The target is a DUF5615 domain-containing protein from Nitrospirota.

Target sequence: MVRFLIDQDVYRVTSDQLKAWGYDVVLAQDIGMQRAADRSLLLHAKETGRLLVTRDKDYGSLVFLEEICSSGVILLRMTPLSIDDVHKELRLFLQKYTEEELKYLFCVIEPHRFRIRHLKM

Starting minibinder sequence: RRERLRALRRALDRWERRGGQAQLDAVVAAIRRVDSSELREAVRWWAVEADDNEPFMRRLRRVIRRVERRQ

Co-folded model of the target and the binder:
């Protein structure tokens, strides 16, 4: 079962949707990390075996330029108007890969498509 | 300094020829070693914005030529 750590900037409707689909979801604010540095949140996700879900594009730089050792990351590129389309695409992405495969992916979810970058181990 | 840029060019040539994930990883690793804000910005754009790898490869070629001209 895929487990998630949800960054504070993710809409509540998205974390609720992940829960409704049956996933194990932890919110950053629920563990006192709502104001944690991006690096700290990413490392915590890895330490607890969770995929990080975020809307913050800066995680791309942390992963690929700063070499932060990370578990899988899901970057949501959405607005309030695109929530339903992004949720549909997120579900398709999560159904395509196993939990183990997801740990090695940096995925950008947009309306009607997702794009994958592989994380180096 | 000049060696790092040559190493990047060789990694990019291998990626263009072979197209594999290992070659792409080597290109990104080589970029980290070159002190160029333009190359680092190309990686940031690729990670989040690029549709696929071909536009990334073309952008890297242009930036590398520009950086080489300055040196």
């Amino acid at each position: 079962m895929v487990r998630f750590l949800i960054d504070q900037d993710v809409y509540r409707v998205t974390s609720d949707q992940l829960k409704a689909w049956g996933y194990d979801v932890v919110l950053a604010q629920d563990i006192g990390m709502q104001r944690a540095a991006d690096r700290s949140l990413l490392l915590h996700a890895k330490e607890t075996g969770r995929l990080l879900v975020t809307r913050d594009k800066d995680y791309g730089s942390l992963v690929f330029l700063e070499e932060i050792c990370s578990s899988g990351v899901i970057l949501l590129r959405m607005t309030p108007l695109s929530i339903d389309d992004v949720h549909k695409e997120l579900r398709l992405f999560l159904q395509k890969y196993t939990e183990e495969e997801l740990k090695y992916l940096f995925c950008v979810i947009e309306p009607h498509r997702f794009r994958i970058r592989h994380l180096k181990m | 300094r000049r060696e790092r840029l040559r190493a990047l060019r060789r990694a990019l040539d291998r990626w263009e020829r072979r197209g594999g994930q290992a070659q792409l990883d080597a290109v990104v690793a080589a970029i980290r070693r070159v002190d160029s804000s333009e190359l680092r910005e190309a990686v940031r754009w690729w990670a989040v914005e690029a549709d696929d790898n071909e536009p990334f490869m073309r952008r890297l070629r242009r930036v590398i030529r520009r950086v080489e001209r300055r040196q």

All structures and binding outcomes here are computed predictions, not measurements.

Binder A50 lies in a loop, where its backbone hydrogen-bonds to target R115 and R117. Is the A50D variant predicted to bind more strongly than its parent, the starting design? No, it appears comparable, and the parent stays. Aspartate keeps those bonds, which need no particular side chain, while binder V48 trades target R77 for F106. The added charge finds no salt bridge.

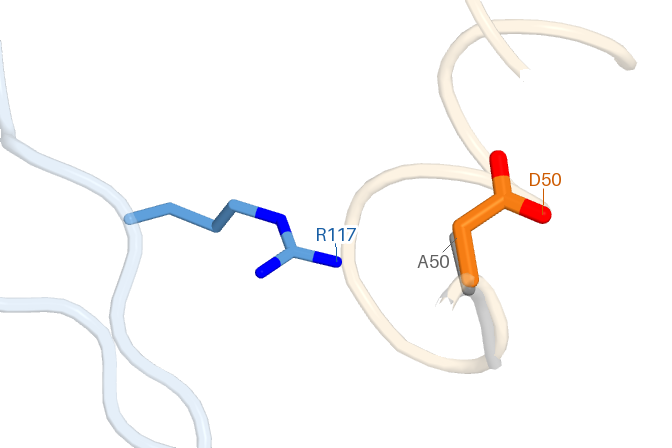
A50D is shown near target R117, with the old side chain gray, the new one orange and target residues blue. Here and below, any dashes link polar atoms that lie close in one sampled model; a bond that most other predictions lack is treated as absent in the text.

In which direction does A50F, at the same loop alanine bonded to target R115 and R117, push predicted binding? Sharply downward. The binder can no longer be placed reliably on the target. Since aspartate is tolerated, the likely problem is a bulky ring that disturbs the loop's close approach.

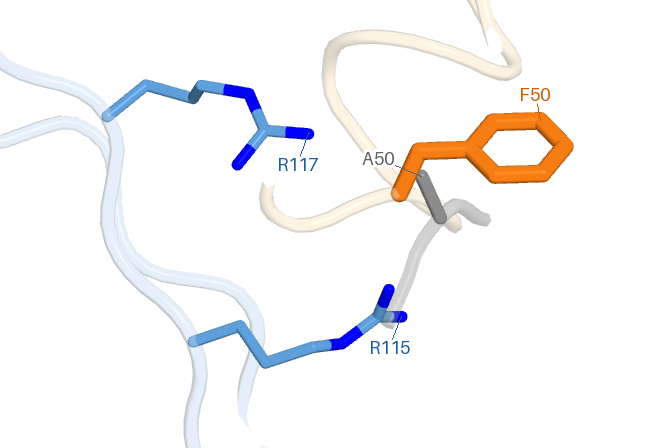
A50F is shown with target R115 and R117.

Binder R44, in helix 3, rests against target S61. True or false: R44M would outperform the parent in predicted binding. False, the two would roughly tie. Methionine touches target G60 and S61, while binder E49 loses its salt bridge to target K57. A flexible, uncharged chain seems able to stand in for arginine here.

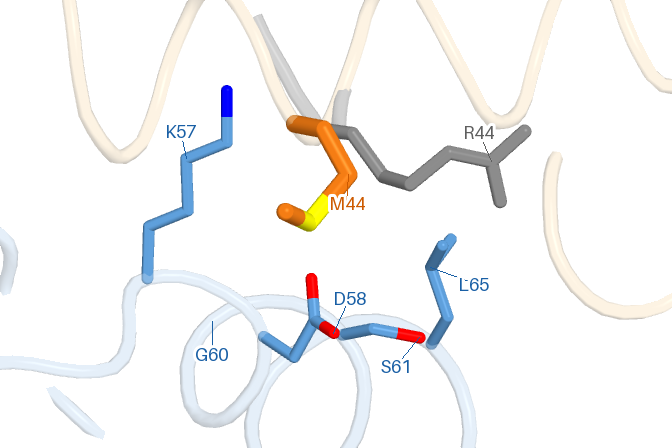
R44M is shown with target K57, D58, G60, S61 and L65.

Binder V48, in helix 3, nestles among target K57, L75 and R77, and its backbone hydrogen-bonds to target R115. Is V48I predicted to bind more strongly? No, it appears to bind far more weakly, with no dependable bound arrangement. Isoleucine is only a methylene group larger, which suggests a site with very little spare room.

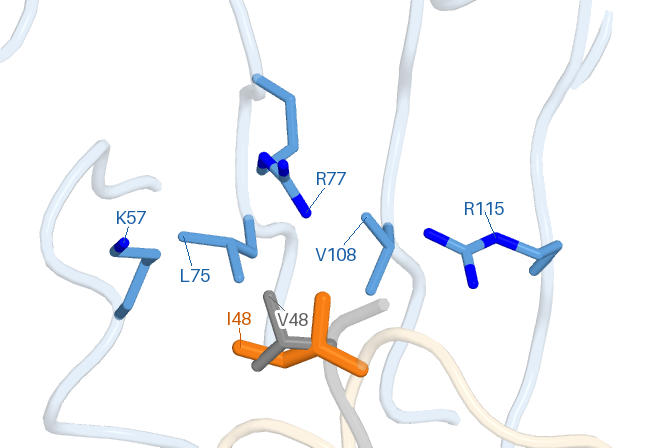
V48I is shown among target K57, L75, R77, V108 and R115.

Binder E49, in helix 3, forms salt bridges with target K57 and R77. In which direction does E49F push predicted binding? Steeply downward, leaving the binder's placement uncertain. Phenylalanine cannot pair with these positive side chains, so the lost charge is a plausible cause, although the ring's bulk may also matter.

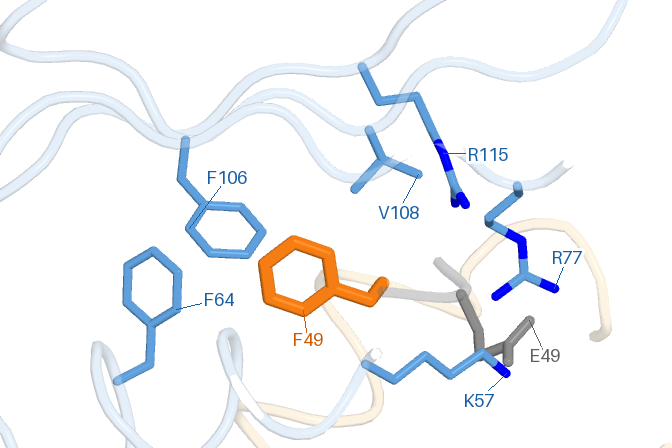
E49F is shown with target K57, F64, R77, F106, V108 and R115.

Binder V28, in helix 2, only grazes target F64. True or false: V28L would outperform the parent in predicted binding. True, it would, and this variant becomes the parent. The longer leucine settles against target F64, probably closing a hydrophobic gap. Other contacts appear too: binder I31 meets target L65, binder R44 meets target K57, and binder A47 meets target F106.

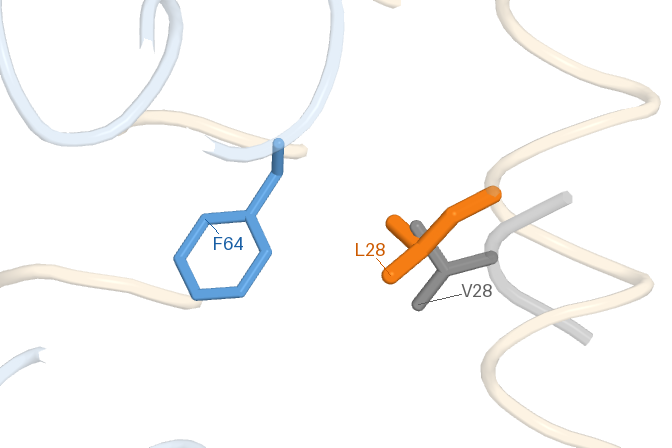
V28L is shown beside target F64.

The new parent retains A50 and its backbone hydrogen bonds to target R115 and R117. Is A50S predicted to bind more strongly? No, it appears comparable and is not kept. Serine preserves those bonds, binder R32 touches target E67, and binder D51 gains a salt bridge to target R115. As with aspartate, a compact side chain seems to leave the loop's backbone free to do its job.

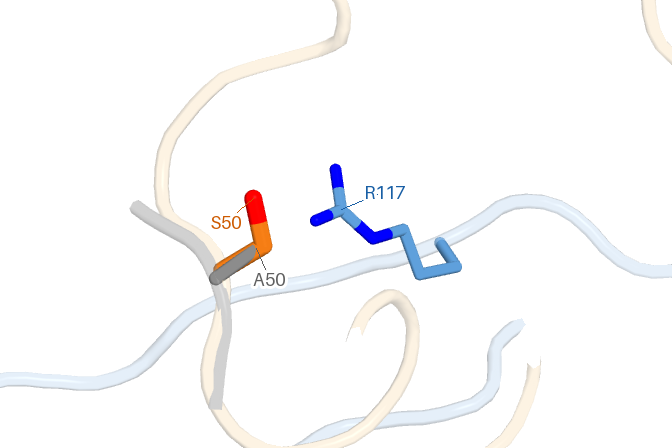
A50S is shown near target R117.

Binder R40, in helix 3, lies against target L65 and forms a salt bridge with target E66. In which direction does R40Y push predicted binding? Downward. Tyrosine still touches target L65 but cannot supply the salt bridge, which likely contributes to the decline. Binder I31 also loses target L65, although binder R32 gains contact with target E67.

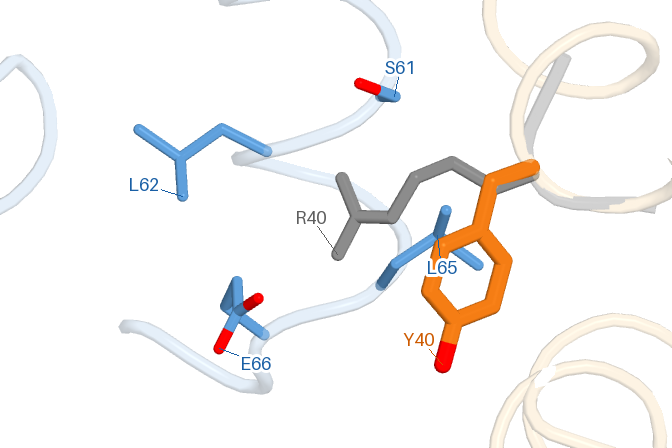
R40Y is shown with target S61, L62, L65 and E66.

Binder R44 now touches both K57 and S61 of the target. True or false: R44Y would outperform the parent in predicted binding. False, it would underperform. Tyrosine keeps target K57 but loses S61. Binder I31 and A47 also part from target L65 and G60, respectively, and binder R40 loses its salt bridge. The large, rigid ring may fit this helical surface less well than flexible arginine or methionine.

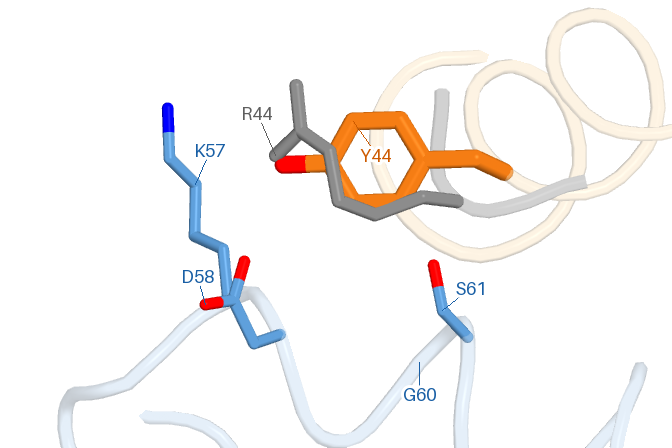
R44Y is shown with target K57, D58, G60 and S61.

Binder A47, in helix 3, sits against target G60, F64 and F106. Is A47Q predicted to bind more strongly? No, it appears to bind much more weakly, and no reliable complex emerges. Alanine's methyl group suits a close approach to glycine and aromatic rings, whereas glutamine probably brings too much length and polarity.

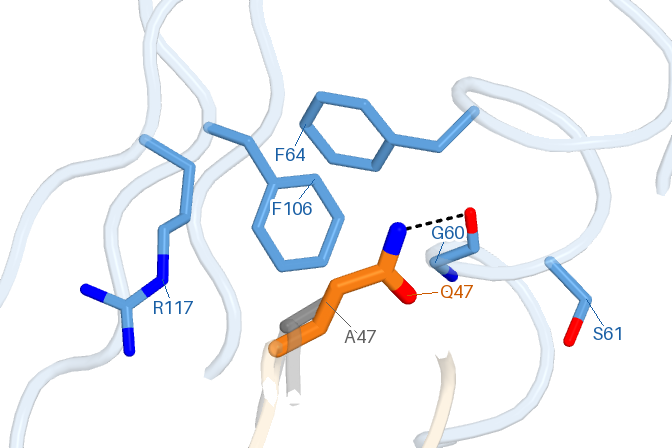
A47Q is shown with target G60, S61, F64, F106 and R117.

In which direction does A47L, a nonpolar substitution for the same alanine against target G60, F64 and F106, push predicted binding? Far downward. Leucine keeps target G60 and F106 and reaches R117 and L119, but loses F64. Binder I31 and R32 shift their packing from target L65 to F64, and binder R40 loses its salt bridge. With polar and nonpolar replacements both faring badly, size is the likely constraint.

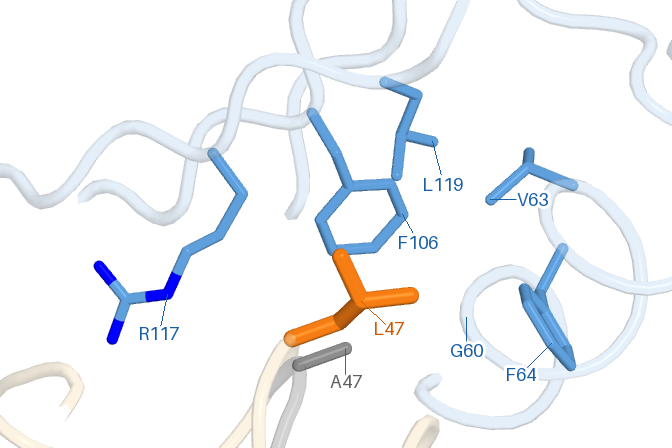
A47L is shown with target G60, V63, F64, F106, R117 and L119.

Binder V48 occupies the space beside target K57, L75 and R77. True or false: V48A would outperform the parent in predicted binding. False, it would underperform. Alanine touches target K57 and makes backbone hydrogen bonds to R77 and R115, but gives up the packing against L75 and R77. New polar contacts elsewhere, including a salt bridge from binder R44 to target D58, do not compensate. Alanine seems to underfill a site that isoleucine overfills.

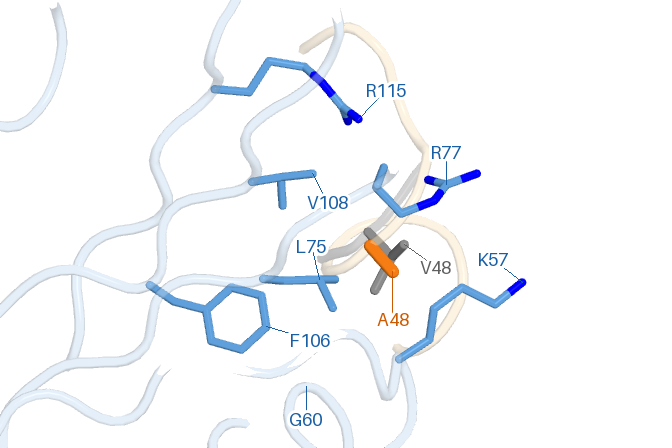
V48A is shown among target K57, G60, L75, R77, F106, V108 and R115.

Binder E49 pairs its negative charge with target K57 and R77. Is E49P predicted to bind more strongly? No, it appears to bind far more weakly, with no trustworthy docking position. Like phenylalanine, proline removes the charge. It also lacks a backbone amide hydrogen and may distort the end of helix 3, between residues whose backbones bond to the target.

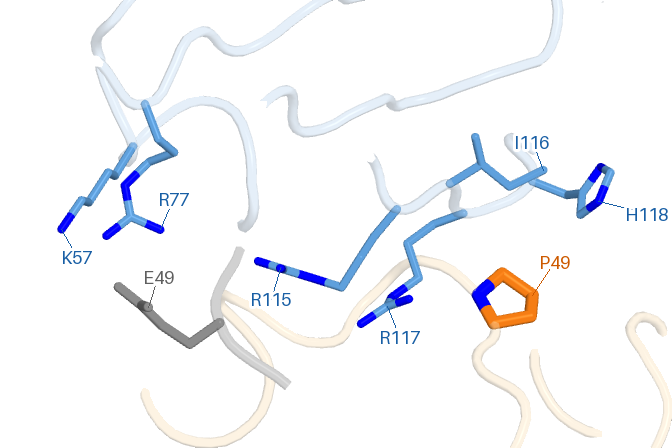
E49P is overlaid on the parent's pose, with target K57, R77, R115, I116, R117 and H118.

In which direction does R44H, replacing the binder arginine that touches target K57 and S61, push predicted binding? Nowhere; it stays about level, and the parent is retained. Histidine touches target K57 and hydrogen-bonds to S61, though binder I31, A47 and V48 lose some packing. Arginine, methionine and histidine all engage target S61 and tyrosine does not, so that contact may matter more than charge.

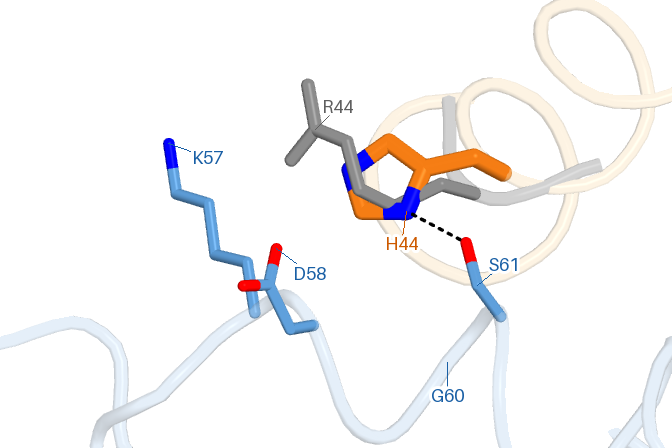
R44H is shown with target K57, D58, G60 and S61.

Binder V43, in helix 3, leans on target L65. True or false: V43I would outperform the parent in predicted binding. False, it would underperform. Isoleucine reaches target F64 as well as L65, but binder I31 loses target L65, and binder R44 loses target K57 and S61. The extra bulk may win a local contact by nudging its neighbors out of place.

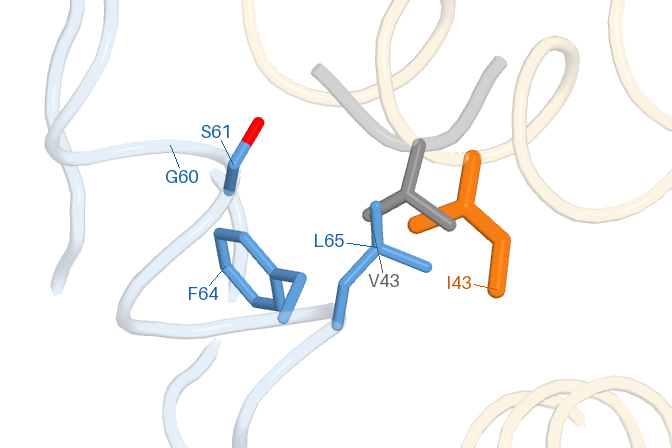
V43I is shown with target G60, S61, F64 and L65.

Binder D25, in helix 2, touches target K120. Is D25F predicted to bind more strongly? Yes, it appears to, and this variant becomes the parent, with V28L retained. Phenylalanine spreads across target H118, L119 and K120, and binder R32 regains its packing against target E67. The ring probably offers a broader nonpolar surface to the histidine, the leucine and the lysine's hydrocarbon stem.

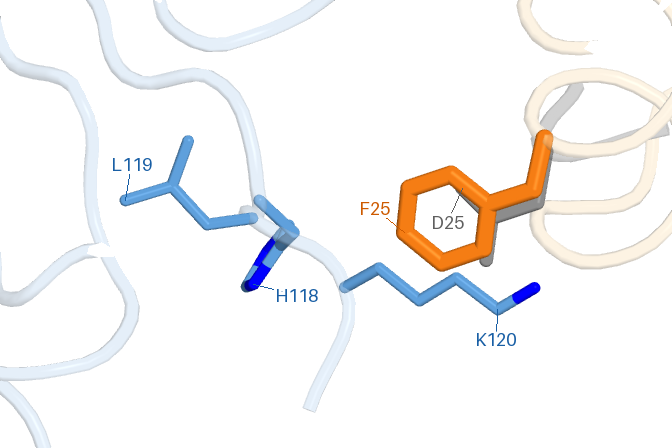
D25F is shown with target H118, L119 and K120.

Binder P55, in helix 4, has no consistent contact with the target. In which direction does P55A push predicted binding? Neither way to speak of, so the parent stays. Alanine is likewise out of steady reach of the target, which probably explains the tie, although binder A50 loses its backbone hydrogen bond to target R115.

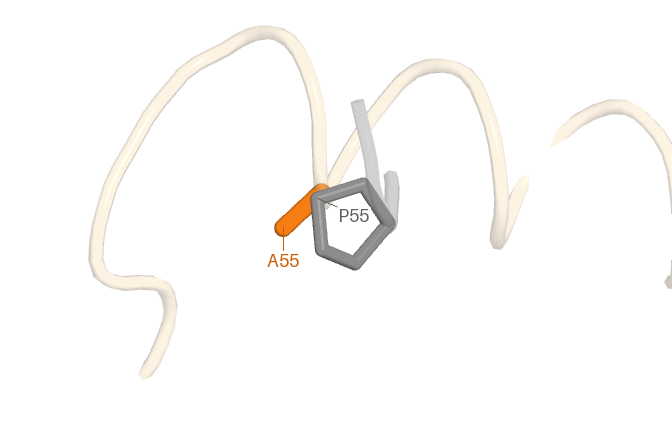
P55A is shown with no target residue close enough to draw.

Binder N53, also in helix 4, makes no lasting target contact. True or false: N53D would outperform the parent in predicted binding. False, the two would roughly tie, and the substitution is not kept. Aspartate does form a salt bridge with target R117. The contacts do not explain why this brings no gain, though charge pairs exposed to water often contribute little.

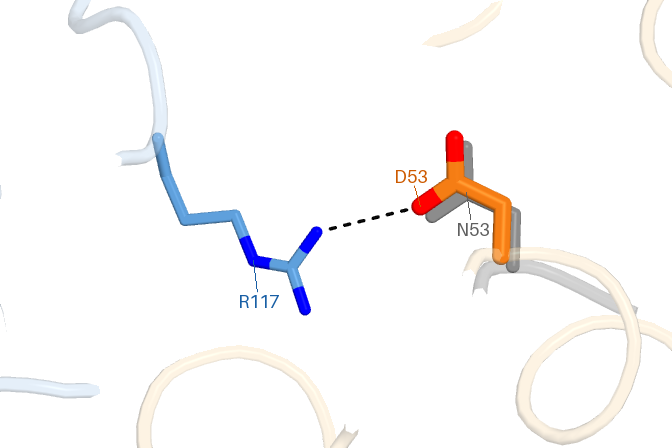
N53D is shown near target R117.

The best design from these trials is D25F/V28L. It is predicted to bind far better than the starting design, and its interface is modelled with confidence.

Final sequence: RRERLRALRRALDRWERRGGQAQLFAVLAAIRRVDSSELREAVRWWAVEADDNEPFMRRLRRVIRRVERRQ

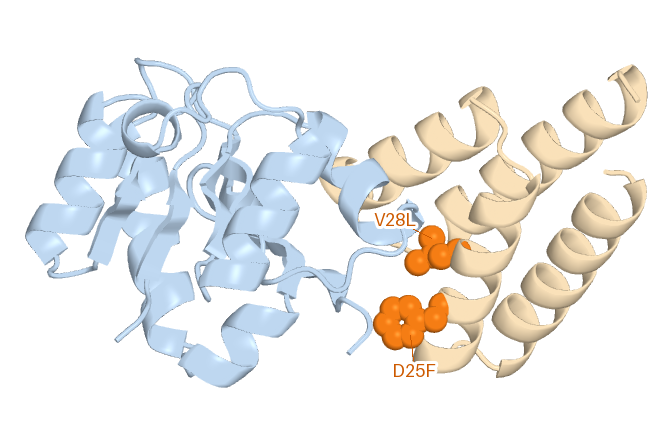
The whole final complex is shown with the target pale blue, the binder pale orange and the side chains changed by D25F/V28L as orange spheres.

The predictions favor a binder that preserves the close fit of helix 3 and extends the hydrophobic reach of helix 2. On helix 2, that means phenylalanine at position 25 against target H118, L119 and K120, and leucine at 28 against target F64. Binder I31 and R32 adjoin target L65, W46 lies against target F64 and R117, and D51 pairs with target R113, but no trial tests alternatives at those positions.

On helix 3, the predictions favor precise sizes: valine at 43 beside target L65, alanine at 47 against target G60, F64 and F106, and valine at 48 among target K57, L75 and R77. They also favor complementary charges, with arginine at 40 for target E66 and glutamate at 49 for target K57 and R77. Binder position 44 accepts arginine, methionine or histidine, all of which reach target S61. Position 50 accepts alanine, serine or aspartate, with its backbone bonded to target R115 and R117.

The changes to avoid in the binder, by these predictions, are added bulk at 43, 47 or 48, a smaller side chain at 48, a large aromatic ring at 44 or 50, and replacements that sacrifice the salt bridges at 40 or 49.